# Mutating a nanobody against a Streptomyces sigma factor

The target is an RNA polymerase sigma factor from Streptomyces.

Target sequence: MTVGPPGVGTRDGDREESDARVIERSRDEPELFAVLYDRYADTVHRYAARRLGPEAAEDLMAETFVTAFQRRHTYDLERADARPWLFGIATNLVGRHRRAEARRFRALARLPAPVEHEEAVADRAVV

Starting nanobody, numbered sequentially along the chain: QVQLVESGGGLVQAGGSLRLSCAASGATSSLRFMTWFRQAPGKEREFVAAVSRSGSFTTYLPSVKGRFTISRDNAKNTVYLQMSSLKPEDTAVYYCGGIGRGAPIFPSGINYWGQGTQVTVSS

All structures and binding outcomes here are computed predictions, not measurements.

## Trial 1: R32L/F106S/S108T

The binder's R32, in CDR1, rests against target E58. In CDR3, F106 lies among target E31, F33, A34 and F69, and S108 hydrogen-bonds to E31. The R32L/F106S/S108T variant shows reduced predicted binding and has no reliable pose. Losing the aromatic ring may matter, but the mutations cannot be separated.

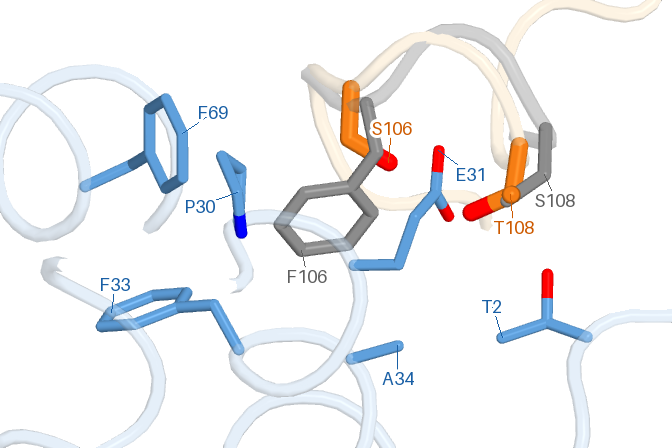
F106S and S108T overlaid on the earlier pose near target E31, F33 and F69, with old side chains gray, new ones orange and target residues blue. The close-ups each come from a single predicted structure, whose polar contacts are dashed; a bond that most other predictions lack is treated as absent in the text.

## Trial 2: F106Y

F106Y adds a hydroxyl to the ring touching target E31, F33, A34 and F69. Modelled engagement likely remains steady. Y106 keeps only the E31 contact, while binder T59 gains a hydrogen bond to target Q70, perhaps compensating. The starting design remains the running best.

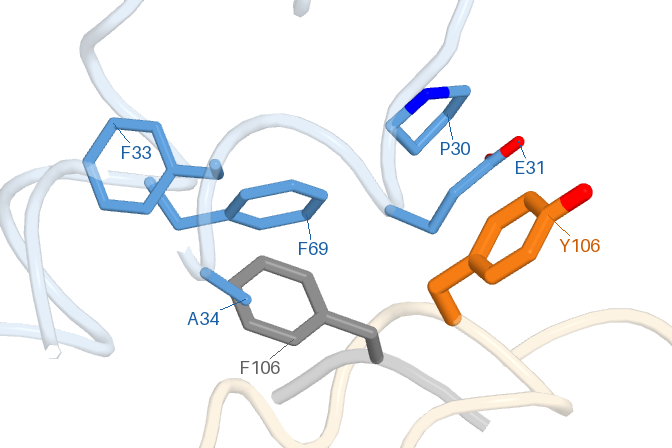
F106Y beside target E31, F33, A34 and F69.

## Trial 3: P104L/F106R/S108T

Binder P104 sits against target Y37, F106 occupies the patch around F69, and S108 bonds to E31. P104L/F106R/S108T is a predicted loss for binding, with no dependable placement. A looser loop or a charge on that largely nonpolar patch could be responsible.

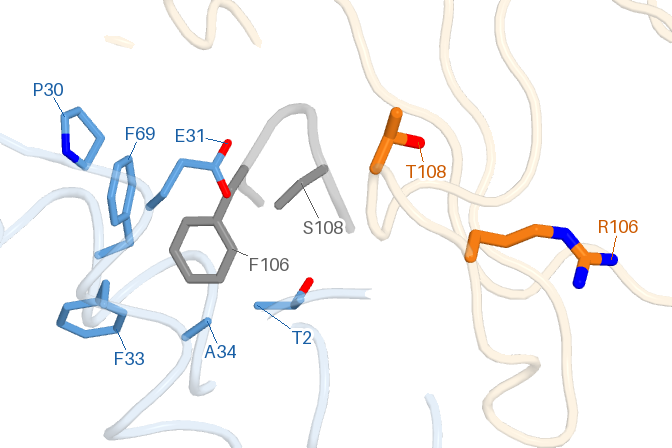
F106R and S108T overlaid on the earlier pose near target E31, F33 and F69.

## Trial 4: R101L/I105Y

In CDR3, R101 has no consistent partner, while I105 nestles against target V66 and F69. Our model suggests that R101L/I105Y hinders recognition, leaving the pose uncertain. Tyrosine may be too bulky here, though removing the arginine could also contribute.

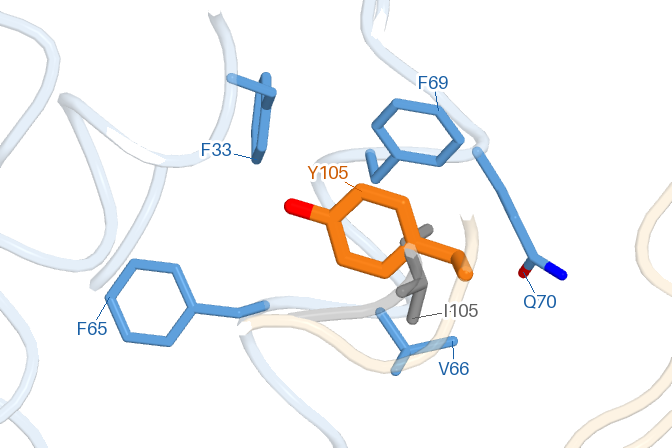
I105Y near target F65, V66, F69 and Q70.

## Trial 5: F57E

The binder's F57, in CDR2, leans on target E63. Relative to the running best, F57E makes a poorer predicted binder. No trustworthy pose emerges, plausibly because the mutation removes packing and puts one carboxylate beside another.

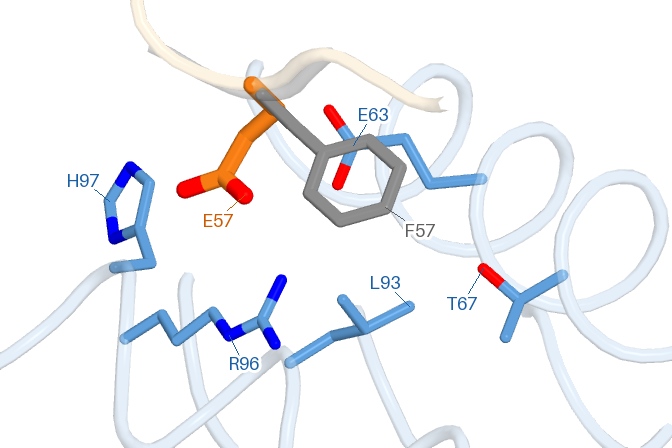
F57E overlaid on the earlier pose near target E63, T67 and R96.

## Trial 6: A103P

A103, in CDR3, only grazes target Y37 and V66. A103P, compared with the running best, is predicted to enhance affinity. P103 settles against Y37, and binder T59 and P107 gain contacts with target Q70 and E31, respectively. Proline probably stiffens the loop while offering a nonpolar surface to the tyrosine ring. This variant becomes the running best.

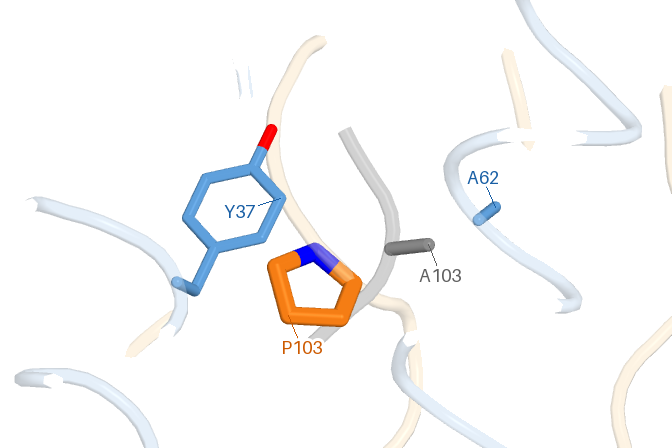
A103P beside target Y37 and A62.

## Trial 7: F57T

Binder F57 now touches both E63 and V66 of the target. The F57T variant shows reduced binding in the prediction and cannot be placed reliably. Threonine is probably too short to replace the ring's packing.

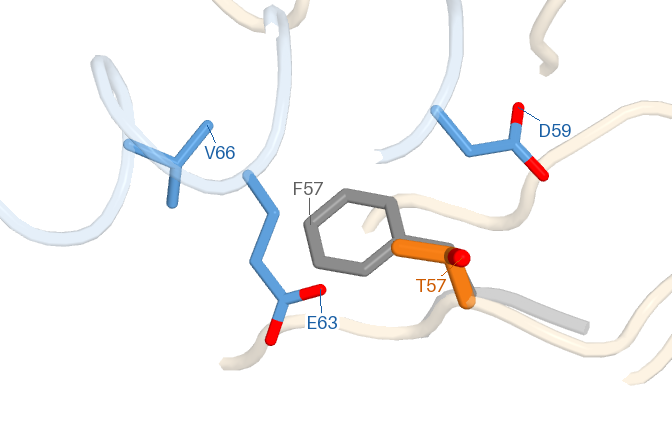
F57T overlaid on the earlier pose near target D59, E63 and V66.

## Trial 8: F33L/S54Y/F57N

The binder's F33, in CDR1, covers target A62. In CDR2, S54 brushes target D59, and F57 meets E63 and V66. With F33L/S54Y/F57N, predicted engagement likely fades sharply, and the pose is unresolved. Losing both phenylalanines may strip away too much packing, although S54Y could share the blame.

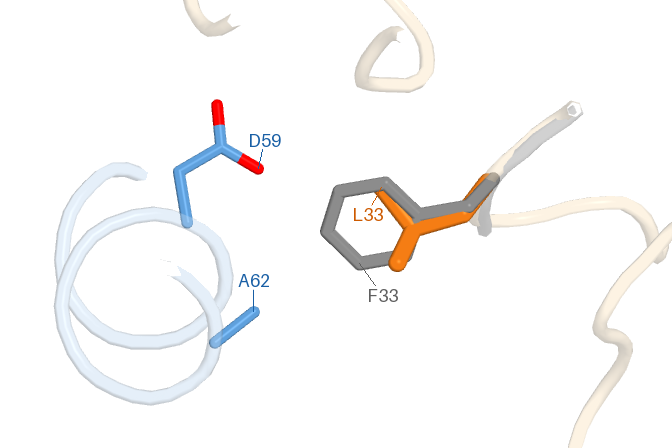
F33L overlaid on the earlier pose near target D59 and A62.

## Trial 9: F106W

In the running best, binder F106 contacts target F33, A34 and F69. F106W is predicted to be binding-neutral. W106 keeps these partners and adds E31, but binder T59 loses its hydrogen bond to target Q70. The site seems to accept a larger ring without rewarding it, so phenylalanine stays.

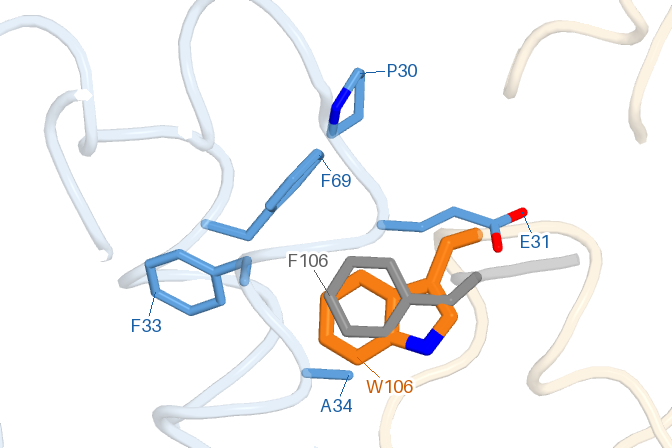
F106W beside target E31, F33, A34 and F69.

## Trial 10: G102K/F106R

The backbone of binder G102 hydrogen-bonds to target Y37, and F106 rests on target F33, A34 and F69. Our model suggests that G102K/F106R severely hinders recognition, and it finds no convincing pose. Lysine could distort the loop, or arginine could suit the nonpolar patch poorly.

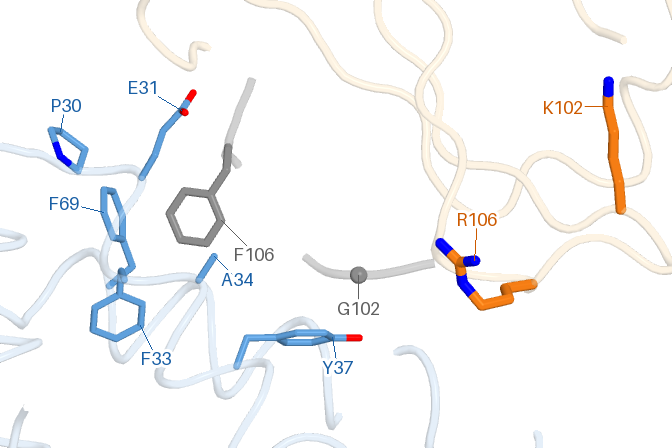
G102K and F106R overlaid on the earlier pose near target F33, Y37 and F69.

## Trial 11: F33L

F33L alone changes the binder ring that covers target A62. Relative to the running best, it makes a poorer predicted binder, without a settled pose. Alanine's small side chain probably leaves space that a broad ring fills better than leucine.

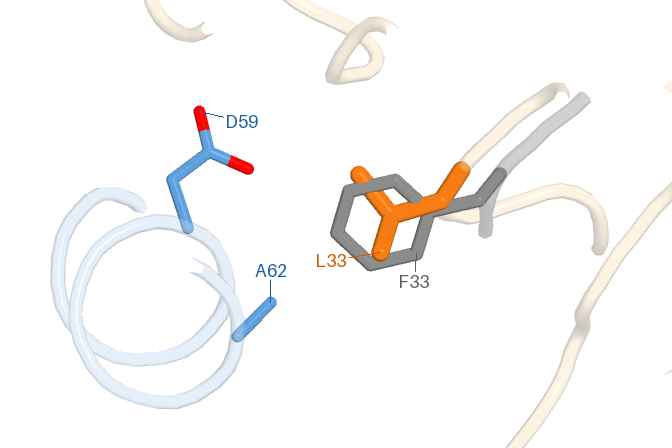
F33L near target D59 and A62.

## Trial 12: F106R

F106R alone replaces the binder ring lying on target F33, A34 and F69. Compared with the running best, it is predicted to reduce affinity greatly, and no reliable pose remains. Despite the nearby acidic E31, this patch apparently prefers an aromatic group to a charge. F106R would suffice to explain trial 10.

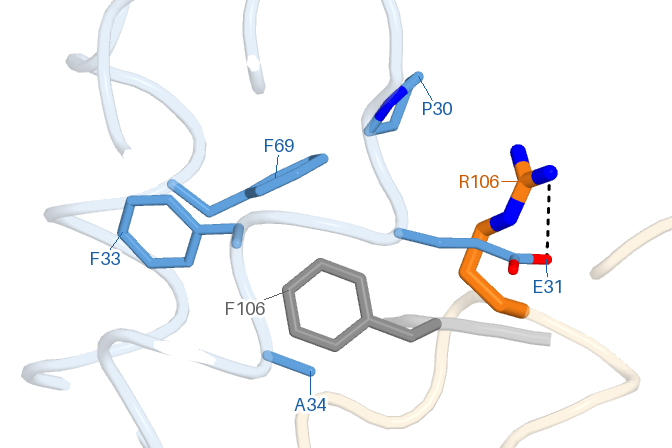
F106R near target E31, F33, A34 and F69.

## Trial 13: P107S/S108D/G109L

In CDR3, P107 touches target E31, S108 hydrogen-bonds to it, and G109 has no steady partner. The P107S/S108D/G109L variant shows greatly improved predicted binding. S107 takes over the backbone and side-chain hydrogen bonding to E31, and L109 reaches target Y37. Together, these probably outweigh the negative charge that D108 brings close to E31. All three mutations join A103P in the running best.

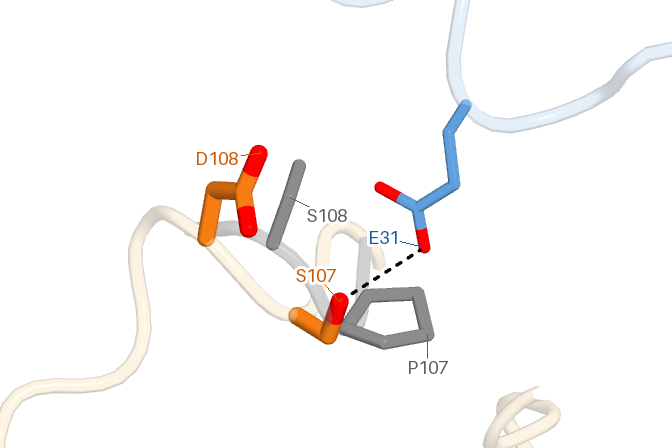
P107S and S108D beside target E31.

## Trial 14: F57Y/P104I

Binder F57 contacts target E63 and V66, and P104 now also rests on V66. With F57Y/P104I, modelled engagement likely fades substantially, and the placement becomes doubtful. Removing the proline may disturb the shape of CDR3, but the added hydroxyl cannot be ruled out.

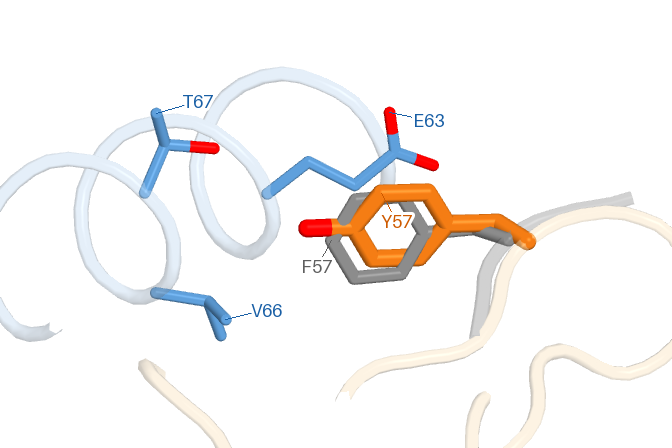
F57Y overlaid on the earlier pose near target E63, V66 and T67.

## Trial 15: F33L/F106L/D108E

Binder F33 covers target A62, F106 contacts target E31, F33, A34 and F69, and D108 lies near E31. F33L/F106L/D108E is a large predicted loss for binding.

The pose shifts. L33 still meets A62, L106 touches only P30 and F69, and E108 presses on the like-charged E31. Binder R32 switches its salt bridge from target D59 to E58, and S54 bonds to D59. Binder R101 gives up its D42 salt bridge and E58 contact for packing against Y37. The smaller leucines may fail to hold the earlier orientation.

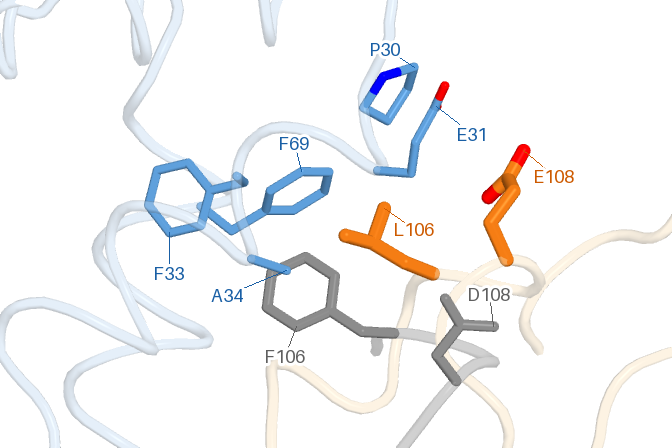
F106L and D108E near target P30, E31 and F69.

## Trial 16: F57T

F57T is tested on the current running best, where F57 still lies against target E63 and V66. Our model suggests that it hinders recognition. T57 scarcely reaches E63, and although binder T59 gains packing with target Q70, R101 loses its salt bridge to target D42. As in trial 7, lost ring packing is a plausible cause.

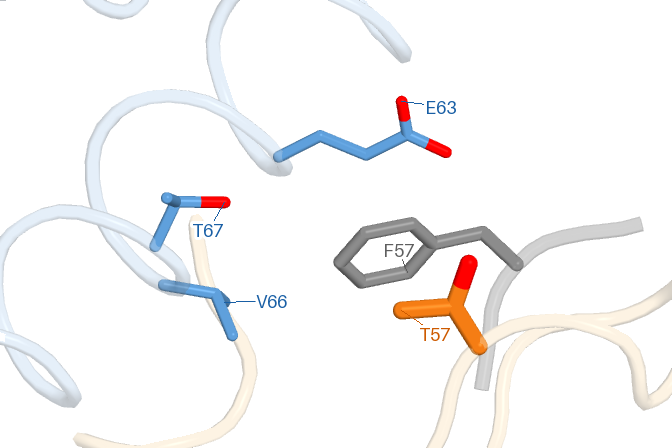
F57T near target E63, V66 and T67.

## Trial 17: F33I/S107R/L109P

Binder F33 covers target A62, S107 hydrogen-bonds to E31, and L109 lies against Y37. Relative to the running best, F33I/S107R/L109P makes a far poorer predicted binder, with no credible pose. Each mutation alters an existing contact, so none can be singled out.

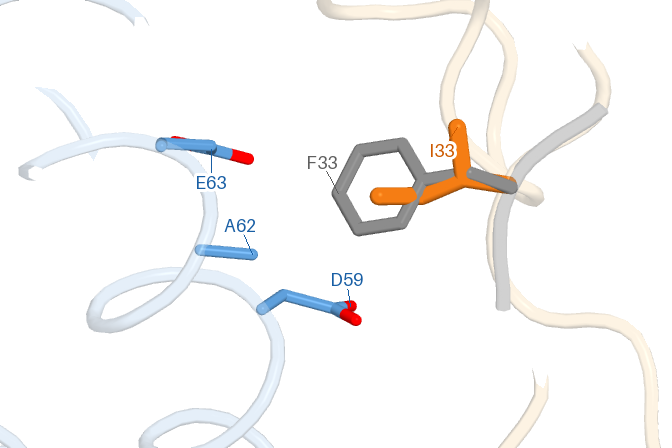
F33I overlaid on the earlier pose near target D59, A62 and E63.

## Trial 18: F57T/D108S

Binder F57 touches target E63 and V66, while D108 holds a like charge near target E31. F57T/D108S, compared with the running best, is predicted to enhance affinity. S108 restores backbone and side-chain hydrogen bonding to E31. T57 has no steady contact, and binder T59 loses its bond to target Q70. Because F57T alone sets this same design back, the gain probably comes from D108S replacing repulsion with hydrogen bonds. Both mutations are kept.

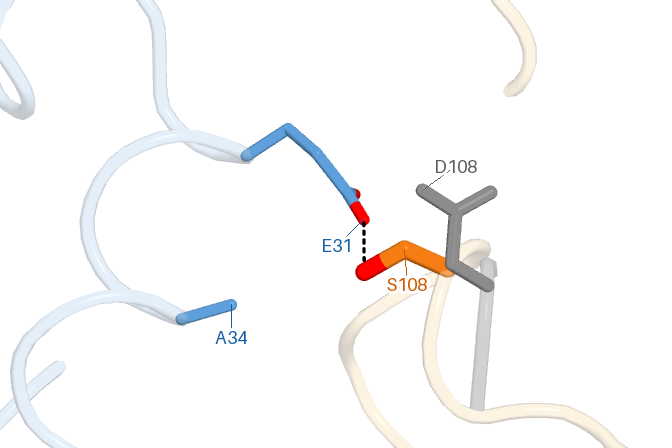
D108S beside target E31 and A34.

## The overall best design

The trial 18 variant is the overall best, differing from the start by F57T/A103P/P107S/G109L. Its interface is confidently modelled, and its predicted binding is far better than the starting nanobody's.

Final sequence: QVQLVESGGGLVQAGGSLRLSCAASGATSSLRFMTWFRQAPGKEREFVAAVSRSGSTTTYLPSVKGRFTISRDNAKNTVYLQMSSLKPEDTAVYYCGGIGRGPPIFSSLINYWGQGTQVTVSS

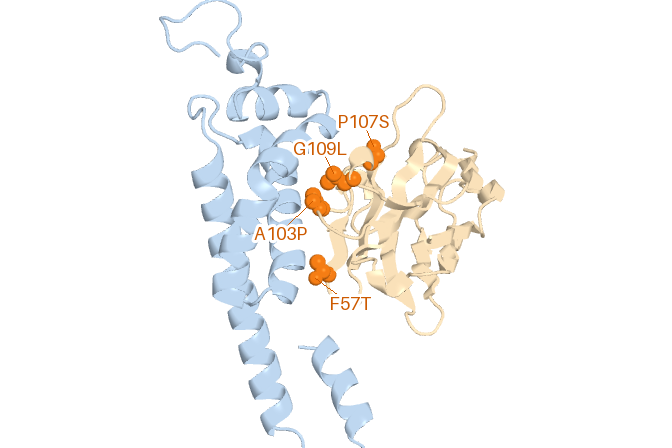
The final complex, with the target pale blue, the binder pale orange and side chains that differ from the start as orange spheres.

## What this target wants from a binder

The predictions favor nonpolar packing on the target's helices, led by CDR3. Binder position 106 suits an aromatic ring against target F33, A34 and F69, with phenylalanine, tyrosine and tryptophan faring similarly. I105 covers target V66 and F69, while P103 and L109 meet Y37, the proline also reaching A62 and F65. Outside CDR3, binder F33 is preferred to leucine over target A62, and T59 rests on V66.

The target's acidic residues are matched by hydrogen-bond donors and positive charges. Binder S107 and S108 bond to E31, R101 forms salt bridges with D42 and E58, and R32 pairs with E55.

The predictions argue against arginine at binder position 106, acidic side chains facing target E31 or E63, and shrinking the binder's F33. Threonine at position 57 is tolerated in the best design, but on its own it is predicted to bind less well than phenylalanine.